Student: The target is an ester cyclase from unclassified Massilia, with this sequence: MNTVEHNKQLVRTLYEDCINGRDLDRLERLVAPDFVGPRGEHGPREFRATIQTVLTGFPGVRFELHDLFGEGDRVAVRWTFRALHGGPFAGHPPSHAEVRQEGNVIYQLRDGRIVRAWLQADRLGVLQQLGALPPSFVQPEPARPL

The starting minibinder is: MIERYITYYASSPDEALDFALSVMREILEEYKDDDVFLNVDYDWLVDEDGNYYLLITYELIIFDGDDVTGTIYVVFYYDEDKKTIKYVEYESQ

Here is the predicted structure of the unmutated complex.
């Protein structure tokens, strides 16, 4: 069994069994004690908590995996979801709007556990779909780096 | 819950961040005996007229052991053109 295929299966398990299956105890066991997440999460408890805030905001959410590939100790995934905004999310009470999001995540793994994650997703688009921001808002041009 | 929308002056994005931190320091003091984790997101935005805004979203997660028992959001809106900042606080259980 090769390590890259094992790491890819672990990330698939994270989404399909732990997040979509609402088995957050198992989610914590997939994450290393020294985990650092994209929002500054440290350790399994904080990663679980930030996943739970998504599940609370979108109780019916299911992540759909479109791309999953690995190299070395890294696994990249591209997912989408569609869900009703049926709970509080990002400081906004439930709007009951249907929300669609796409995200890209790179996971780093060590000894069969997730140690790091980098997330890129359209936060502005979600806020606009909730009715929290006007649809005319855009992010500034790259002439203002960093 | 009834939220009050008071508008404050902030001459720069740095002053807006300082104001947001001062508000959050007071809120965190109210939770000093709680087991908490604080997230923050920053979003620079521009409207169709070219006006710039800084959105600062704090998410305060409250734990009892490994369980989340509550989440508090504090969302700051800084209008760079008008030099104004305002915020709302929302609690989720």
């Amino acid at each position: 069994m090769n390590t890259v295929e094992h790491n890819k299966q672990l990330v698939r398990t994270l989404y399909e069994d732990c997040i979509n299956g609402r088995d957050l105890d198992r989610l914590e066991r997939l994450v290393a004690p020294d985990f650092v997440g994209p929002r500054g999460e440290h350790g399994p408890r904080e990663f679980r908590a930030t996943i739970q805030t998504v599940l609370t905001g979108f109780p019916g959410v299911r992540f759909e995996l479109h791309d999953l590939f690995g190299e070395g100790d890294r696994v990249a995934v591209r997912w989408t979801f569609r869900a009703l905004h049926g709970g509080p999310f990002a400081g906004h009470p439930p709007s009951h709007a249907e929300v669609r999001q796409e995200g890209n995540v790179i996971y780093q793994l060590r000894d069969g556990r997730i140690v790091r994650a980098w997330l890129q997703a359209d936060r502005l688009g979600v806020l606009q779909q909730l009715g929290a921001l006007p649809p005319s808002f855009v992010q500034p041009e790259p002439a203002r780096p960093l | 819950m009834i939220e009050r929308y008071i508008t404050y002056y902030a001459s720069s994005p740095d002053e807006a961040l300082d104001f947001a931190l001062s508000v959050m320091r007071e809120i965190l003091e109210e939770y000093k005996d709680d087991d908490v984790f604080l997230n923050v997101d920053y979003d620079w935005l521009v409207d169709e007229d070219g006006n710039y805004y800084l959105l600062i979203t704090y998410e305060l997660i409250i734990f009892d052991g490994d369980d989340v028992t509550g989440t508090i959001y504090v969302v700051f809106y800084y209008d760079e053109d008008k030099k104004t900042i305002k915020y709302v606080e929302y609690e989720s259980q």

Tutor: All the complexes are computed models, so every binding outcome is a prediction rather than a measurement.

Student: What does Ser92Pro do to the binder?

Tutor: It is predicted to be neutral. Ser92, on binder strand 5, rests against the target's Pro88, while proline finds no lasting contact. The serine's contact therefore seems to contribute little. The starting design remains the baseline.

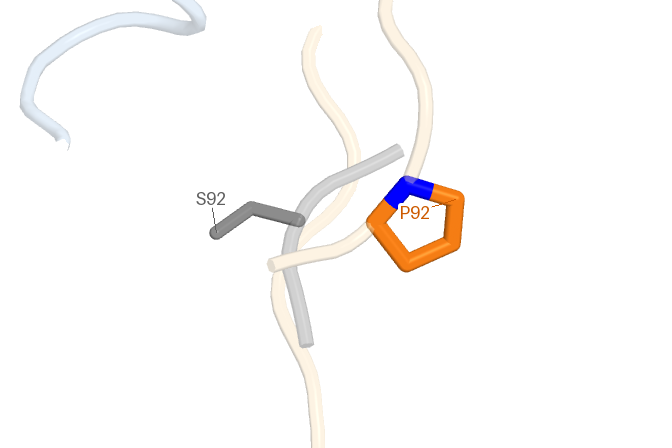
Ser92Pro, with the old binder laid onto the new pose, the old side chain gray and the new one orange; target residues, blue in close-ups, are too distant to appear here. Dashes in these pictures mark polar contacts in a single prediction; the text follows the consensus of the predictions, so the two can differ.

Student: What about Leu45Lys, on strand 2?

Tutor: That variant ranks far worse and is dropped. Leu45 nestles against the target's Leu124 and Phe137, and with lysine the binder cannot be placed reliably at all. A likely reason is that this greasy patch offers a charged group nothing in return for the water it would shed.

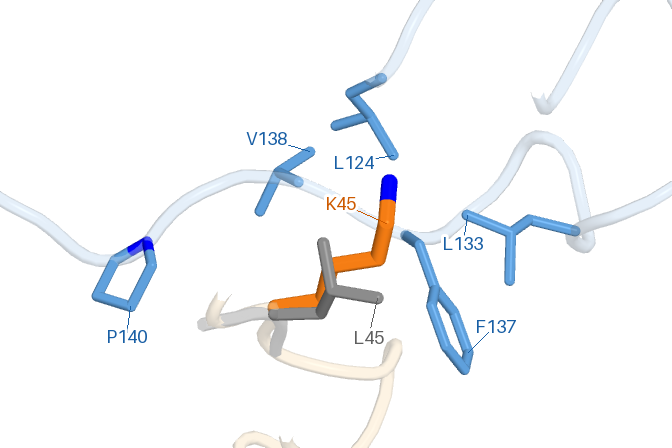
Leu45Lys laid onto the earlier design's pose, near target Leu124, Leu133 and Phe137.

Student: How do Val68Ile and Tyr77Leu fare together?

Tutor: The pair outperforms the baseline in silico, and both edits are kept. They sit on strand 4. Val68 touches target Ala49, and the larger isoleucine holds that contact while reaching Gln52. Tyr77 only grazes target His92, and leucine has no steady partner there. Elsewhere, binder Leu54 picks up target Leu146. Fuller packing at position 68 is a plausible explanation, but the effects of the edits cannot be separated.

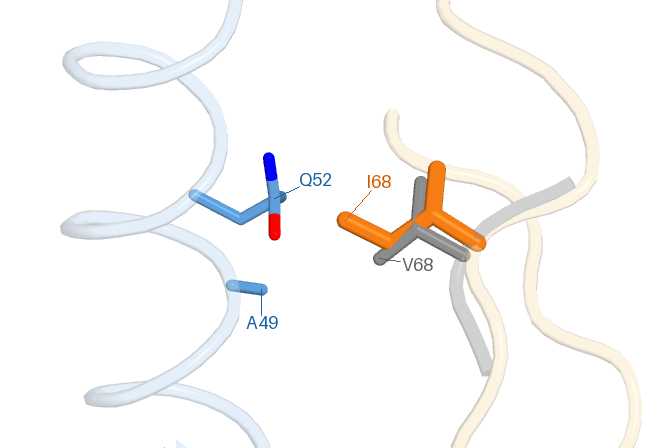
Val68Ile beside target Ala49 and Gln52.

Student: And Trp44Pro, back on strand 2?

Tutor: It ranks better and joins the baseline. Tryptophan lies against Pro140, Arg144 and Leu146 at the target's C-terminal end. Proline retains only Pro140, while binder Leu55 gains contact with target Leu133. The contacts alone don't readily explain the gain, though proline may restrain the backbone in a shape that seats the nearby hydrophobic residues better.

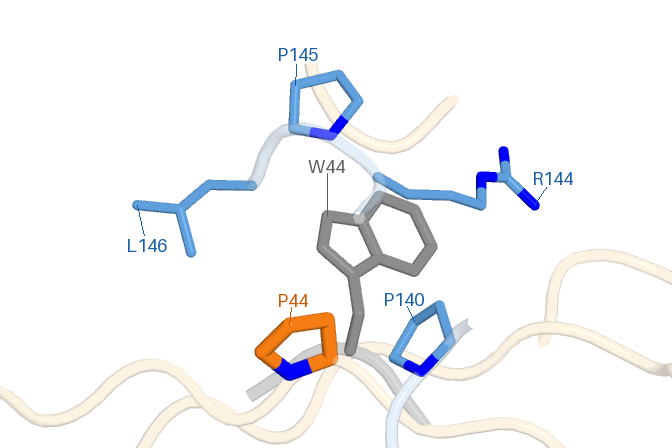
Trp44Pro with target Pro140, Arg144, Pro145 and Leu146.

Student: What happens with Asn39Thr plus Val75Asn?

Tutor: This variant is expected to be a stronger binder, so both edits carry forward. On strand 2, Asn39 simply leans on the target's Arg39, whereas threonine also hydrogen-bonds to it. On strand 4, Val75 hardly reaches target Ala90 and Gly91, but asparagine forms a hydrogen bond with the Ala90 backbone. Each edit gives a polar group a partner, and either or both could account for the gain.

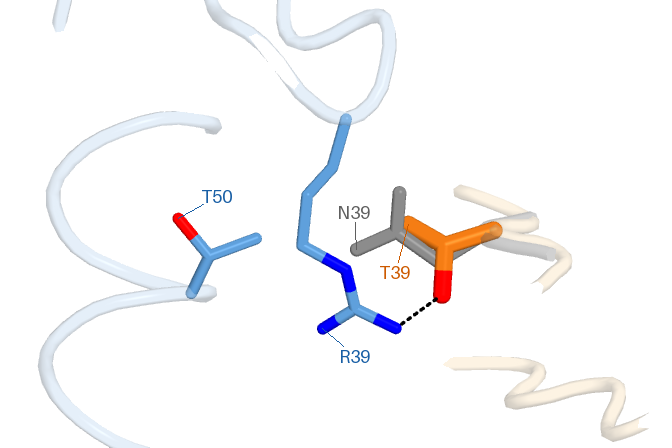
Asn39Thr in the binder, alongside target Arg39 and Thr50.

Student: How about Asp41Asn with Asp47Pro?

Tutor: The combination is far inferior by the score, and the baseline stands. Both sites are on strand 2. Asp41 forms salt bridges with target Arg39 and Arg123; uncharged asparagine loses them, though it still lies against Arg123. Proline keeps the contact that Asp47 makes with target Phe137, but neighbouring binder Glu48 loses target Ser136. Binder Thr39 also shifts its hydrogen bond to the backbone of target Arg39. Lost charge pairing or a backbone distorted by proline could be responsible, and this variant alone cannot say which.

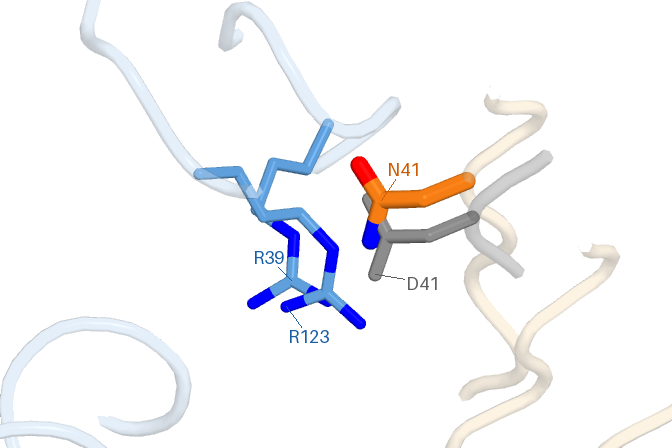
Asp41Asn with target Arg39 and Arg123.

Student: What comes of Gly65Glu?

Tutor: It ranks about the same and is not adopted. This loop residue hydrogen-bonds to target Arg45 through its own backbone, which glutamate does too. An acid near an arginine might suggest a salt bridge, but none appears in the model.

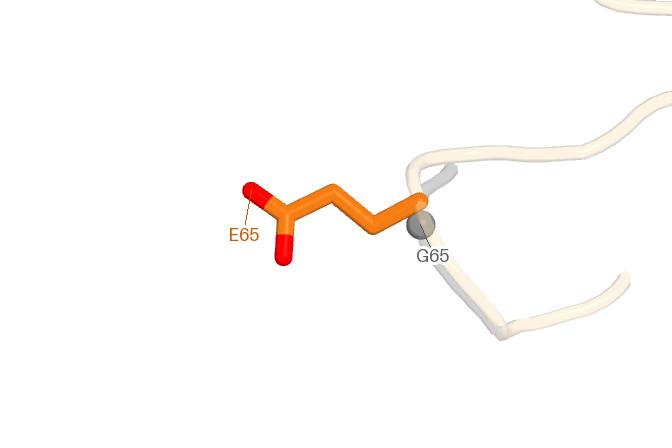
Gly65Glu, with no target residue near enough to be drawn.

Student: And Ile68Glu?

Tutor: That edit is predicted to be deleterious, so isoleucine stays. Ile68 fits against Ala49 and Gln52 on a target helix, while glutamate only skims those residues and Thr53. The methyl group of alanine probably suits a hydrocarbon neighbour better than a carboxylate, which prefers water.

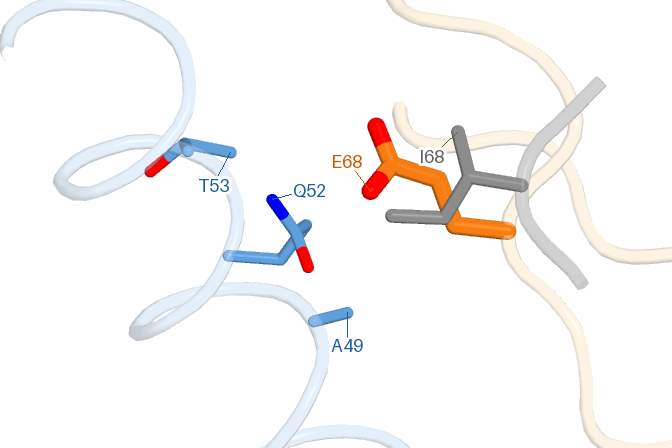
Ile68Glu facing target Ala49, Gln52 and Thr53.

Student: What does Asp41Asn do on its own?

Tutor: It performs on a par with the baseline in silico, and Asp41 is retained. Again the salt bridges to target Arg39 and Arg123 vanish, packing against Arg123 persists, and binder Thr39 switches to the backbone of target Arg39. Those bridges thus look dispensable, perhaps because binder Asp43 and Glu59 also pair with these arginines. The earlier large loss now points to Asp47Pro, alone or in combination with this edit.

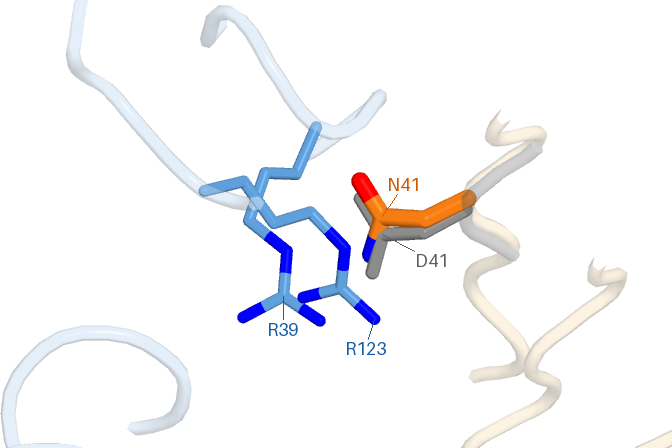
Asp41Asn as a single edit, near target Arg39 and Arg123.

Student: Where do Val46Leu and Tyr73Trp land?

Tutor: Roughly level with the baseline by the score, so neither is kept. On strand 4, Tyr73 covers target Ala90 and Gly91, and the broader tryptophan extends to Pro88. On strand 2, Val46 has a backbone-to-backbone hydrogen bond with target Val138 and touches Pro140; leucine gives up both and merely brushes Phe137. Binder Pro44 also loses target Pro140, but binder Leu45 gains target Pro134, and binder Asp47 meets and hydrogen-bonds to target Ser136. Gains and losses may cancel.

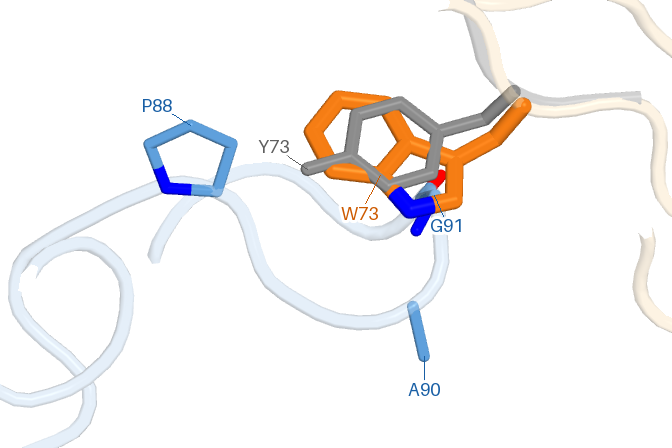
Tyr73Trp beside target Pro88, Ala90 and Gly91.

Student: What is the result of Ser92Tyr?

Tutor: It is predicted to be beneficial and enters the baseline. Serine touches only target Pro88. Tyrosine spans Pro88 and Gly91 and hydrogen-bonds to the Gly91 backbone, although binder Tyr90 loses its own contact with Pro88. Glycine leaves the backbone accessible, which probably suits a flat ring bearing a hydroxyl. Proline at binder position 92 offers neither that reach nor a hydrogen-bond donor, consistent with its neutral result.

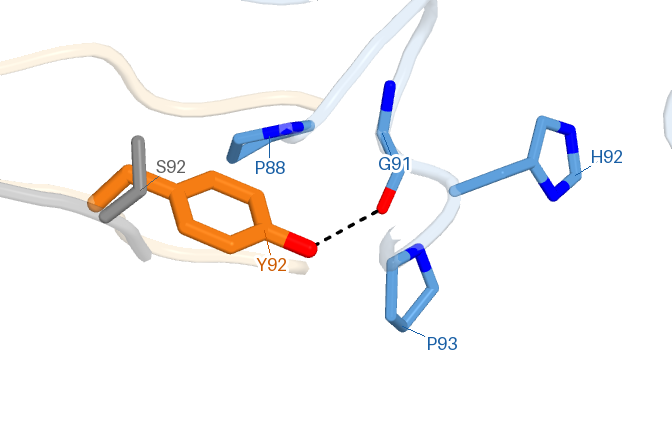
Ser92Tyr with target Pro88, Gly91, His92 and Pro93.

Student: How does the binder respond to Phe63Lys and Ile68Arg?

Tutor: It is expected to be a much weaker binder, and both edits are discarded. In the baseline, Phe63 on strand 3 lies against target Arg45 and Ala49, and Ile68 against Ala49 and Gln52. The variant has no trustworthy bound arrangement, so its contacts are unknown. Presumably it suffers from losing hydrophobic cover and bringing positive charge near Arg45, but neither edit can be singled out.

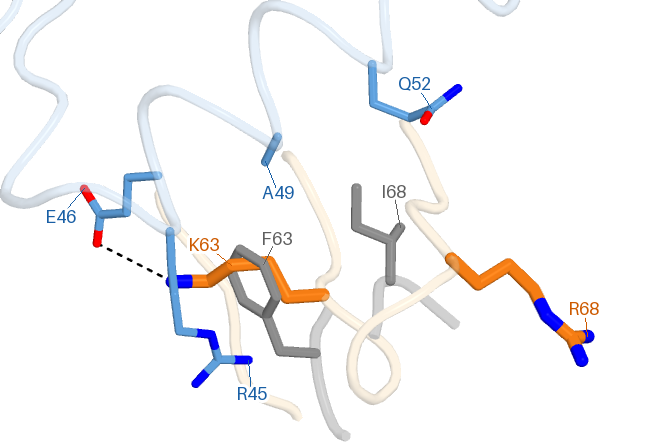
Phe63Lys and Ile68Arg with target Arg45, Glu46, Ala49 and Gln52.

Student: What about Val46Phe together with Phe63Met?

Tutor: This variant underperforms in silico, leaving the baseline unchanged. Phe46 preserves the backbone bond to target Val138, but both it and binder Pro44 lose target Pro140. Met63 still touches target Arg45 and Ala49. Meanwhile, binder Phe37 trades target Gly40 and Glu41 for Ala49 and Thr50, and binder Asp43 gains target Leu124. The cost could lie in the lost Pro140 packing or in replacing a rigid ring with a flexible chain.

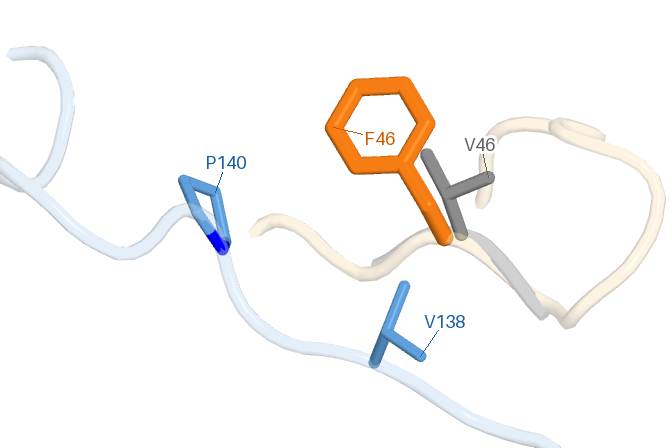
Val46Phe near target Val138 and Pro140.

Student: And Glu48Ala with Phe63Tyr?

Tutor: They rank worse and are set aside. Glu48, in a binder loop, rests on target Ser136, which the shorter alanine scarcely reaches. Tyr63 keeps target Arg45 but loses Ala49, possibly because accommodating the hydroxyl shifts the ring. Both edits thin the packing, so either could be at fault.

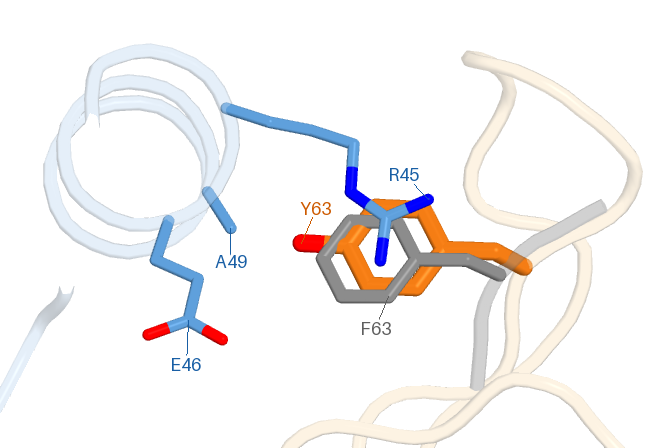
Phe63Tyr beside target Arg45, Glu46 and Ala49.

Student: How does Val46Gln compare?

Tutor: The prediction is neutral, and valine stays. Glutamine maintains both the backbone hydrogen bond to target Val138 and the contact with Pro140. A main-chain bond needs no particular side chain, which may explain why a polar one is tolerated here.

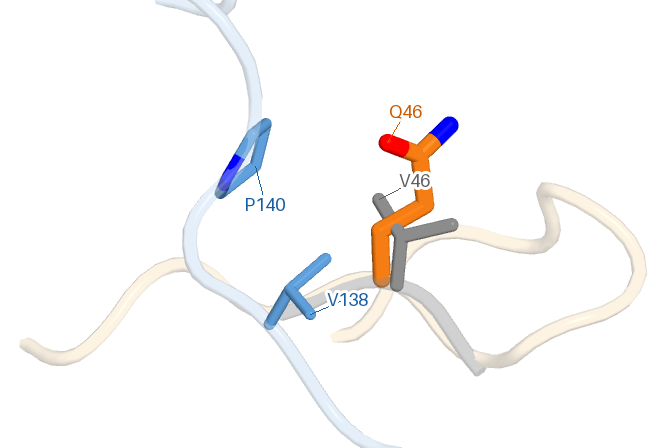
Val46Gln with target Val138 and Pro140.

Student: What does Asn75His change?

Tutor: The ranking hardly moves, so the baseline keeps asparagine. Histidine likewise hydrogen-bonds to the backbone of target Ala90, and it adds contact with Gly91 and His92. Either polar side chain seems to serve, and the extra packing brings no evident benefit.

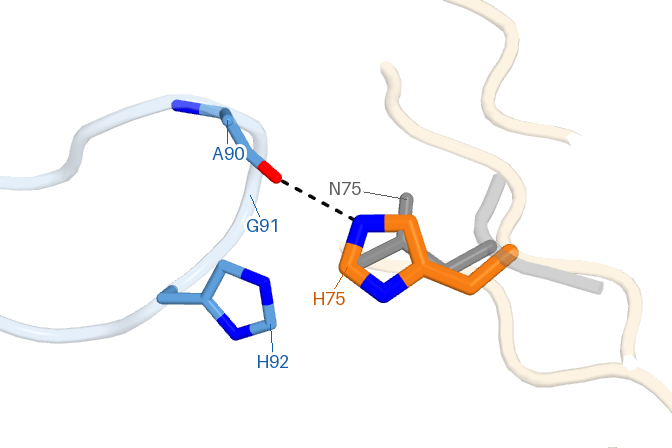
Asn75His alongside target Ala90, Gly91 and His92.

Student: Which design is best overall?

Tutor: The one carrying Asn39Thr, Trp44Pro, Val68Ile, Val75Asn, Tyr77Leu and Ser92Tyr. It ranks far better than the start, and its interface is predicted with confidence. Its sequence is: MIERYITYYASSPDEALDFALSVMREILEEYKDDDVFLTVDYDPLVDEDGNYYLLITYELIIFDGDDITGTIYVNFLYDEDKKTIKYVEYEYQ

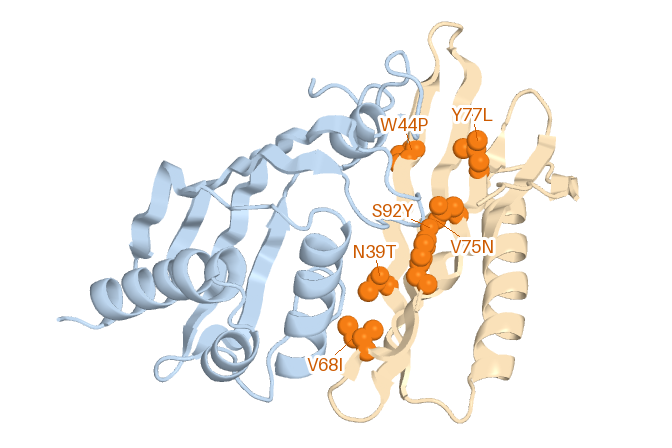
The whole final complex, with the target pale blue, the binder pale orange and the side chains that differ from the start as orange spheres.

Student: So what does this target want from a binder?

Tutor: The predictions favor hydrophobic side chains on its nonpolar patches. Binder Leu45 sits against target Leu124, Leu133 and Phe137, supported by binder Tyr53 and Leu55. Nearby, binder Pro44 is preferred to tryptophan, and position 46 pairs with the backbone of target Val138 as either valine or glutamine. On the target helix around Ala49, the favored binder residues are Phe63 and Ile68, although every replacement of Phe63 comes with a second edit.

Along the target loop from Pro88 to Pro93, the models favor aromatic rings and hydrogen bonds to the backbone. Binder Tyr92 is the clearest case, accompanied by Tyr73, Tyr90 and asparagine or histidine at position 75. The target's Arg39, Arg45 and Arg123 are met by binder Glu59, Asp35 and Asp43 respectively, with a hydrogen bond from binder Thr39, while the charge at binder position 41 appears optional.

The predictions argue against charged side chains at binder positions 45 and 68, and probably 63, and they suggest avoiding proline at 47. Extra contacts alone do not ensure a better rank; the favored designs keep the nonpolar patches covered and give the target's exposed backbone a polar partner.